# Fitting a minibinder to a ChsH2 zinc ribbon protein

The chemical problem at this site was how to cover a mixed surface, where β-strands present small polar and aliphatic side chains among loops rich in prolines and aromatics. A binder had to bury the greasy parts without stranding charges or backbone groups. The target was a ChsH2 rubredoxin-like zinc ribbon domain-containing protein from the Terrabacteria group, possibly just one domain of it. All structures and binding effects here were computed predictions, not measurements.

Target sequence: MTEKKTIAMTNDDGAPLFTWPSENPQLIGAKCKTCGEVVFPKRNQCPICYTETMEEILLSTKGKVYSSAVTFLAPWAGFNKGKVPYEVAHVELPEKVLIPTRTSPDLKTGDISPIPIGATVELVIIEWGDDEKGNTVMMHTFRPVVPRA

Starting binder: MSEKFKKRAEEILEELEKEGVDPKTVRFARRLFRRIQRQYSNVEFQEEVFLPFLKELLLSEAGDPETKVYYNPPQ

The 75-residue binder initially laid helices 2 and 3 against the target and paired a short strand with target Ser68 and Val70. Each trial applied scripted replacements to the incumbent, the best design so far.

## Trial 1: p.Ser41Pro and p.Tyr70Lys

For p.Ser41Pro with p.Tyr70Lys, predicted affinity declined sharply, and the starting design stayed. Binder Ser41, in a loop, had grazed target Phe40 and Pro41, while strand residue Tyr70 had covered target Pro114 through Ile117. Proline might have distorted the loop, but no reliable complex emerged to separate the two effects.

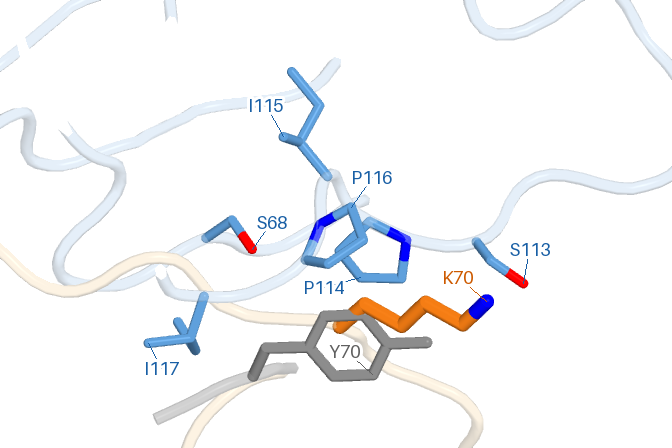
Binder p.Tyr70Lys, overlaid on the earlier pose near target Ser68 and Pro114–Ile117, with the old side chain gray, the new one orange and target residues blue. These views use one predicted model apiece and draw its polar contacts as dashes; the text follows the consensus of the predictions, so the two can differ.

## Trial 2: p.Gln46Met, p.Glu48Arg and p.Pro52Ala

Introducing p.Gln46Met, p.Glu48Arg and p.Pro52Ala gave much tighter predicted binding, and all were carried forward. In helix 3, Gln46 had lacked a steady partner, whereas methionine reached target Phe40, Pro100 and His140. Ala52 settled against target Val88, and Arg48 traded a hydrogen bond to target Ala77 for contact with Trp76. Added hydrophobic burial and removal of a mid-helix proline were both plausible explanations.

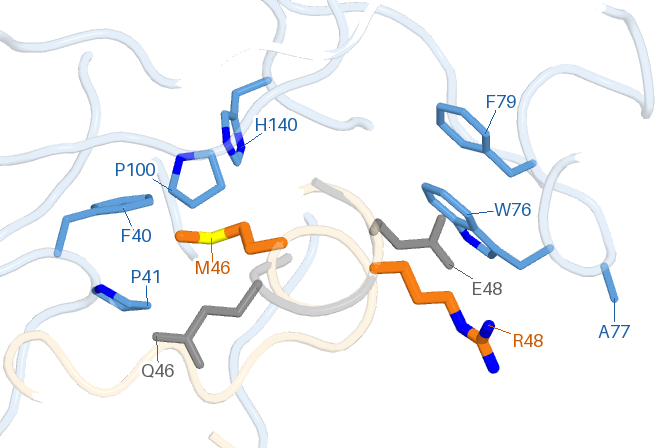
Binder p.Glu48Arg and p.Gln46Met with target Phe40, Trp76, Ala77, Pro100 and His140.

## Trial 3: p.Phe45Leu and p.Arg48Glu

The p.Phe45Leu and p.Arg48Glu variant was predicted to bind less well, so the incumbent stood. Leu45 kept target Met9 and Phe79 and gained Trp128, but lost phenylalanine's other partners, including Met139 and His140. Glu48 gained a hydrogen bond to the target's Trp76 backbone. These mixed changes did not establish the cause.

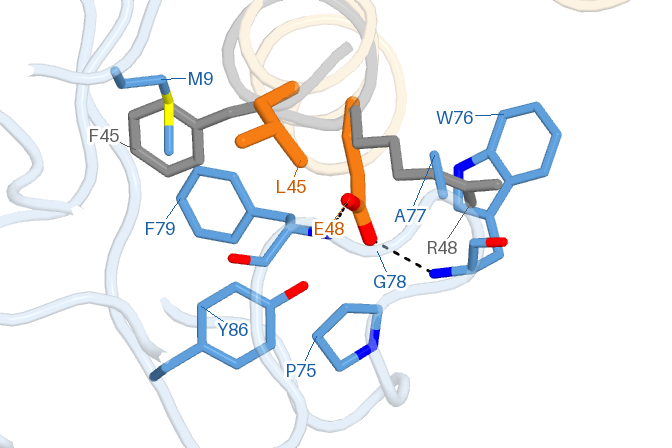
Binder p.Phe45Leu and p.Arg48Glu with target Met9, Pro75, Trp76, Ala77 and Phe79.

## Trial 4: p.Phe45Pro and p.Val49Ala

After p.Phe45Pro and p.Val49Ala, modelled binding improved, and both were kept. Binder Pro45 touched target Met9, Phe79, Trp128 and Met139, while Ala49 retained valine's partners, target Val88, Pro100 and Thr101. Proline often suits a helix's first turn and alanine its body, so the gain may have come from a better-formed helix 3.

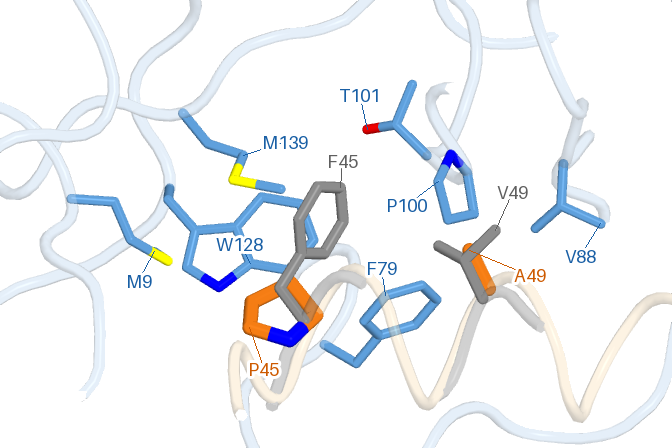
Binder p.Phe45Pro and p.Val49Ala with target Met9, Val88, Pro100, Trp128 and Met139.

## Trial 5: p.Val43Thr, p.Met46Val and p.Phe53Thr

With p.Val43Thr, p.Met46Val and p.Phe53Thr engineered in, the binder was predicted to be a far looser partner, without a dependable pose, and was discarded. Loop residue Val43 had touched target Asn11, Leu17 and Pro41, and Phe53 had lain across target Ser67–Ala69 and His90. Making both more polar while shortening Met46 probably sacrificed too much hydrophobic cover.

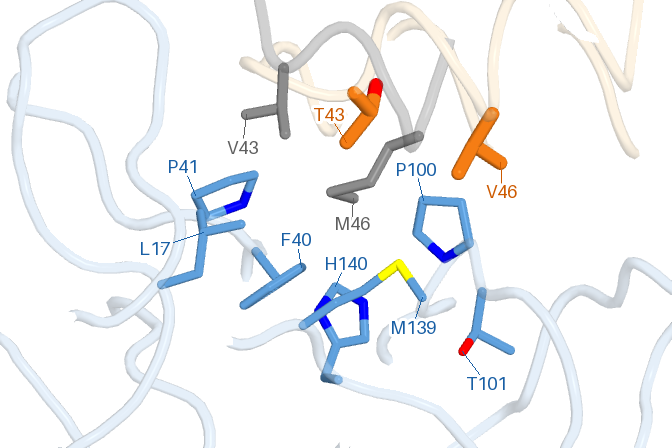
Binder p.Met46Val and p.Val43Thr with target Leu17, Phe40, Pro41, Pro100 and His140.

## Trial 6: p.Phe53Tyr and p.Leu59Tyr

For p.Phe53Tyr with p.Leu59Tyr, predicted binding deteriorated severely, and the incumbent remained. Binder Leu59 had only brushed target Leu73, so suspicion fell on position 53, where a hydroxyl might have been hard to accommodate against the target strand. No trustworthy pose was available to check this.

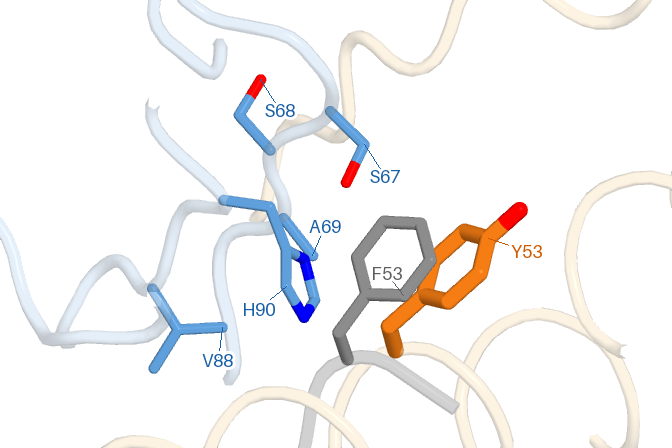
Binder p.Phe53Tyr, overlaid on the earlier pose, with target Ser67–Ala69, Val88 and His90.

## Trial 7: p.Arg35Lys and p.Glu56Arg

For p.Arg35Lys with p.Glu56Arg, computed affinity fell steeply, and neither was kept. In helix 2, Arg35 had formed a salt bridge with target Glu92 and a hydrogen bond to the Lys96 backbone. Lysine kept only the contact with target Leu98, presumably lacking arginine's reach and multiple donors. In helix 3, Arg56 lost glutamate's hydrogen bond to target Thr71.

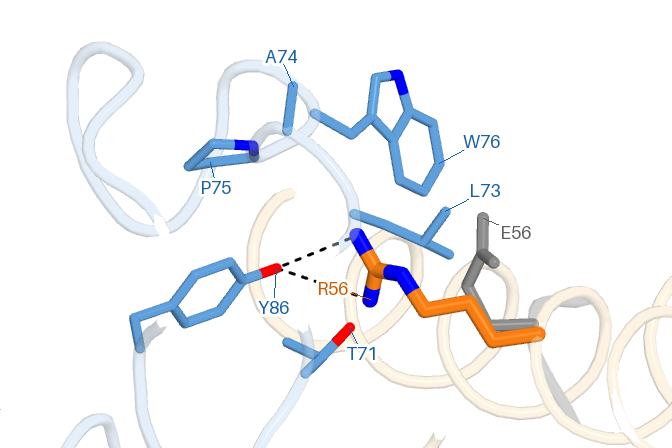
Binder p.Glu56Arg, with the old binder overlaid on the new pose, near target Thr71 and Leu73.

## Trial 8: p.Phe5Asn and p.Arg48Glu

Introducing p.Phe5Asn and p.Arg48Glu gave tighter predicted binding and a new incumbent. Binder Arg48 had merely rested on target Trp76 and Phe79. Glutamate accepted backbone hydrogen bonds from target Trp76 and Ala77 and formed a salt bridge with Arg102. That complementarity was the likelier explanation, since Asn5, in helix 1, scarcely reached the target.

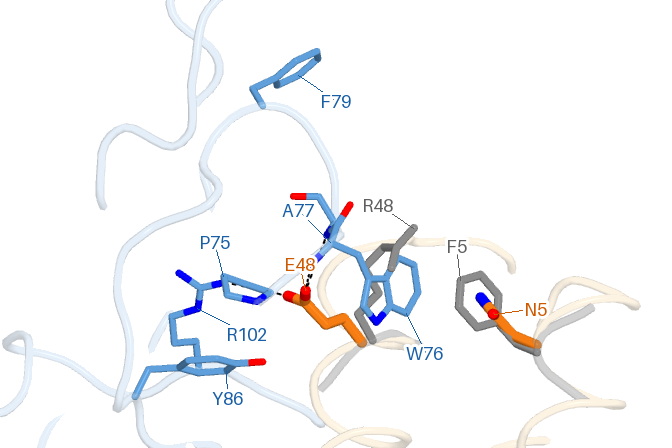
Binder p.Arg48Glu and p.Phe5Asn with target Pro75, Trp76, Ala77 and Arg102.

## Trial 9: p.Met46Val and p.Phe53His

The p.Met46Val and p.Phe53His variant was predicted to be far less able to bind, and was dropped. Val46 reached target Pro100 but no longer Phe40 or His140. His53 kept phenylalanine's partners and added hydrogen bonds to target Ser67 and Ser68, which apparently could not offset the lost packing or the cost of burying a polar ring.

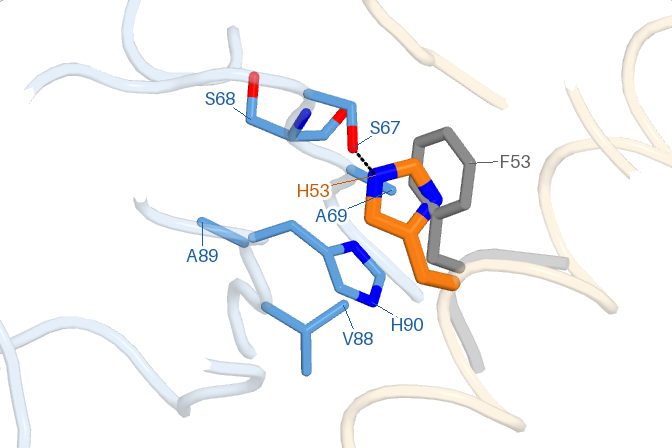
Binder p.Phe53His with target Ser67–Ala69, Val88 and His90.

## Trial 10: p.Tyr40Asn, p.Tyr70Lys and p.Tyr71Phe

After p.Tyr40Asn, p.Tyr70Lys and p.Tyr71Phe, modelled binding remained comparable, leaving the incumbent in place. Loop residue Asn40 exchanged contact with target Pro41 for backbone hydrogen bonds to Phe40 and Leu98, and position 71 stayed marginal. Lys70 covered less surface but preserved the backbone pairing with target Ser68. Its tolerance here suggested that p.Ser41Pro had been the problem in trial 1.

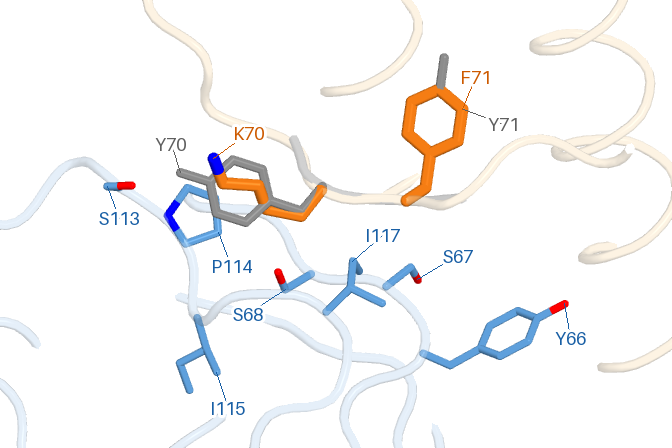
Binder p.Tyr70Lys and p.Tyr71Phe with target Tyr66, Ser68, Pro114 and Ile117.

## Trial 11: p.Phe28Ile and p.Pro45Ile

With p.Phe28Ile and p.Pro45Ile, the target was predicted to find a much looser partner, and both were rejected. Binder Phe28, in helix 2, had leaned on target Tyr66, and Pro45 on Met9, Trp128 and Met139. Branched isoleucine may have replaced these rings poorly, though no credible complex showed how.

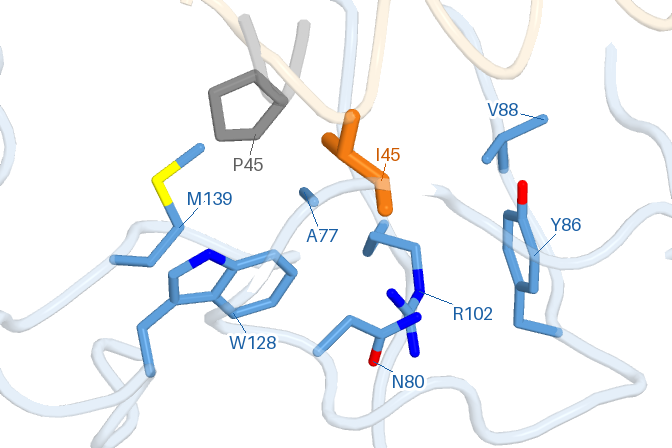
Binder p.Pro45Ile with target Ala77, Arg102, Trp128 and Met139.

## Trial 12: p.Glu48Gln, p.Ala49Asn and p.Leu51Ile

For p.Glu48Gln, p.Ala49Asn and p.Leu51Ile, predicted binding deteriorated, so the incumbent held. Neutral Gln48 lost the salt bridge and backbone hydrogen bonds, consistent with a role for the charge. However, Asn49 also placed an amide against target Val88 and Pro100, and Ile51 lost leucine's contact with target Trp76.

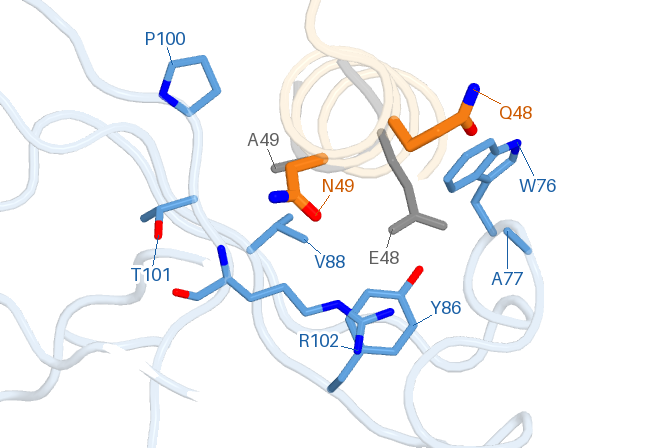
Binder p.Ala49Asn and p.Glu48Gln with target Trp76, Val88, Pro100 and Arg102.

## Trial 13: p.Phe50Lys and p.Phe53Ile

For p.Phe50Lys with p.Phe53Ile, predicted affinity dropped heavily, no convincing pose remained, and neither was retained. Both binder phenylalanines had touched target His90. Substituting a charge and a branched aliphatic group probably dismantled that aromatic cluster.

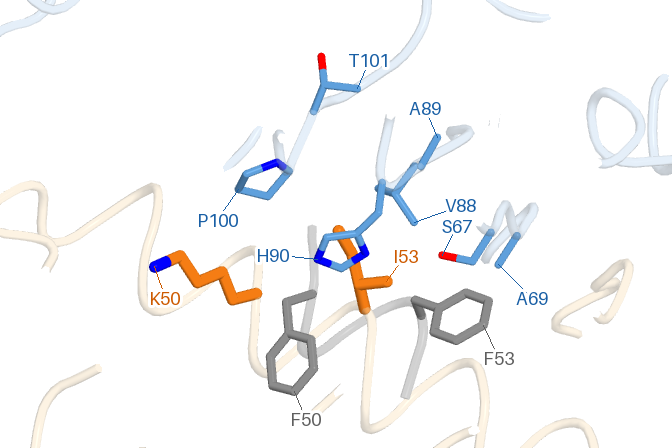
Binder p.Phe53Ile and p.Phe50Lys with target Ser67, Ala69, Val88 and His90.

## Trial 14: p.Asn42Ser and p.Glu61Ala

Introducing p.Asn42Ser and p.Glu61Ala left predicted binding about steady, and the incumbent stayed. Loop residue Asn42 had hydrogen-bonded to target Asp12, and serine maintained a link through its backbone. Binder position 61 had no lasting target contact either way.

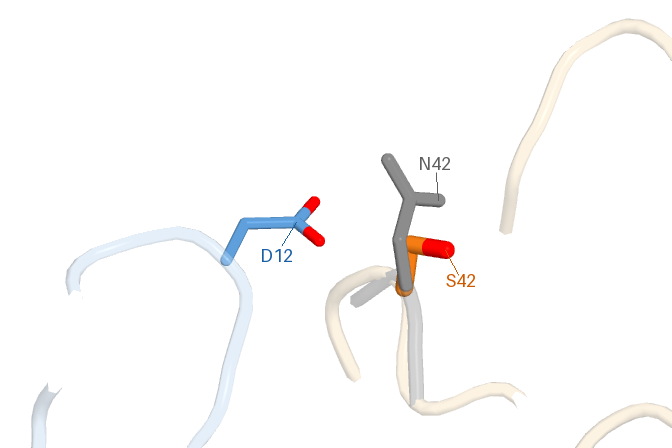
Binder p.Asn42Ser with target Asp12.

## Trial 15: p.Arg8Pro, p.Phe53Trp and p.Tyr71Glu

The p.Arg8Pro, p.Phe53Trp and p.Tyr71Glu variant was expected to bind far less well, and was set aside. Trp53 kept phenylalanine's partners and hydrogen-bonded to target Ser68, but binder Lys68 lost its backbone pairing with target Val70. Positions 8 and 71 were peripheral. The larger ring may have displaced the strand, or Pro8 may have disrupted helix 1.

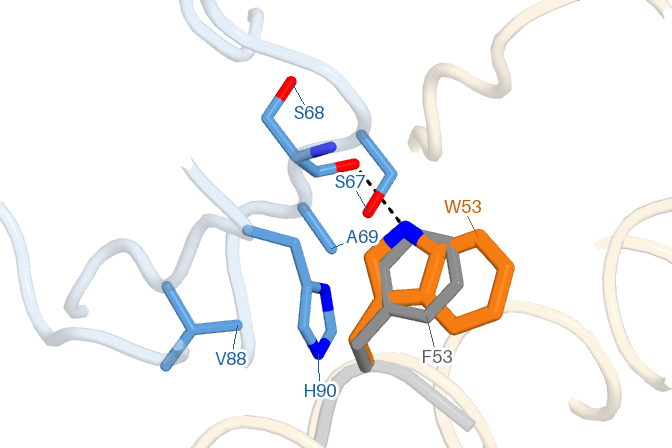
Binder p.Phe53Trp with target Ser67–Ala69, Val88 and His90.

## Trial 16: p.Phe28Ala and p.Glu48Arg

After p.Phe28Ala and p.Glu48Arg, modelled binding deteriorated greatly, and the incumbent stood. Binder Ala28 lost target Tyr66, Arg48 lost all of glutamate's interactions, and the pose shifted. Earlier incumbents had tolerated arginine here, so losing Phe28 probably contributed.

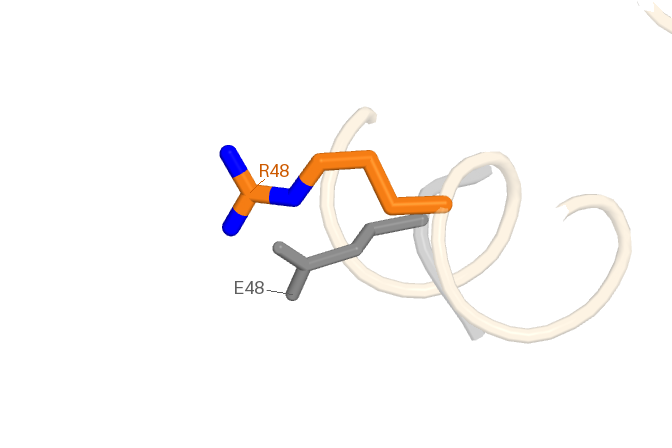
Binder p.Glu48Arg, with the old binder overlaid on the new pose and no target residue close enough to draw.

## The resulting design

The best design came from trial 8, with a confidently modelled interface and much stronger predicted binding than the start. It carried p.Phe5Asn, p.Phe45Pro, p.Gln46Met, p.Val49Ala and p.Pro52Ala, with position 48 back at glutamate.

Final binder: MSEKNKKRAEEILEELEKEGVDPKTVRFARRLFRRIQRQYSNVEPMEEAFLAFLKELLLSEAGDPETKVYYNPPQ

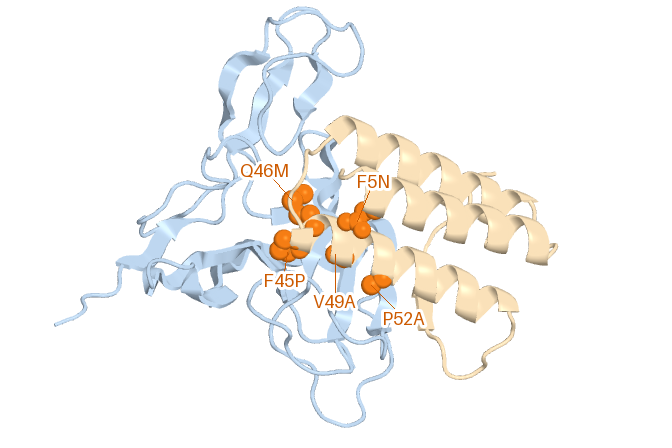
The final complex, with the target pale blue, the binder pale orange and side chains that differ from the start as orange spheres.

## What this target wanted

Replacements always came in groups, so individual preferences remained inferences. The predictions favored a helix 3 with proline at binder position 45, a long hydrophobic side chain at 46 reaching target Phe40 and His140, and alanines at 49 and 52 over target Val88. They favored phenylalanine at 28 against target Tyr66, and at 50 and 53 around His90. Every variant altering Phe53 fared much worse, even when it gained hydrogen bonds.

The favored polar anchors were binder Arg35 for target Glu92, Glu48 for Arg102 and the Trp76–Ala77 backbone, and Glu56 for Thr71, alongside the strand pairing. Binder positions 40, 42, 61, 70 and 71 appeared more forgiving. The predictions argued against shortening Met46, putting polar groups into the hydrophobic face, altering the charged anchors, or placing proline at 41.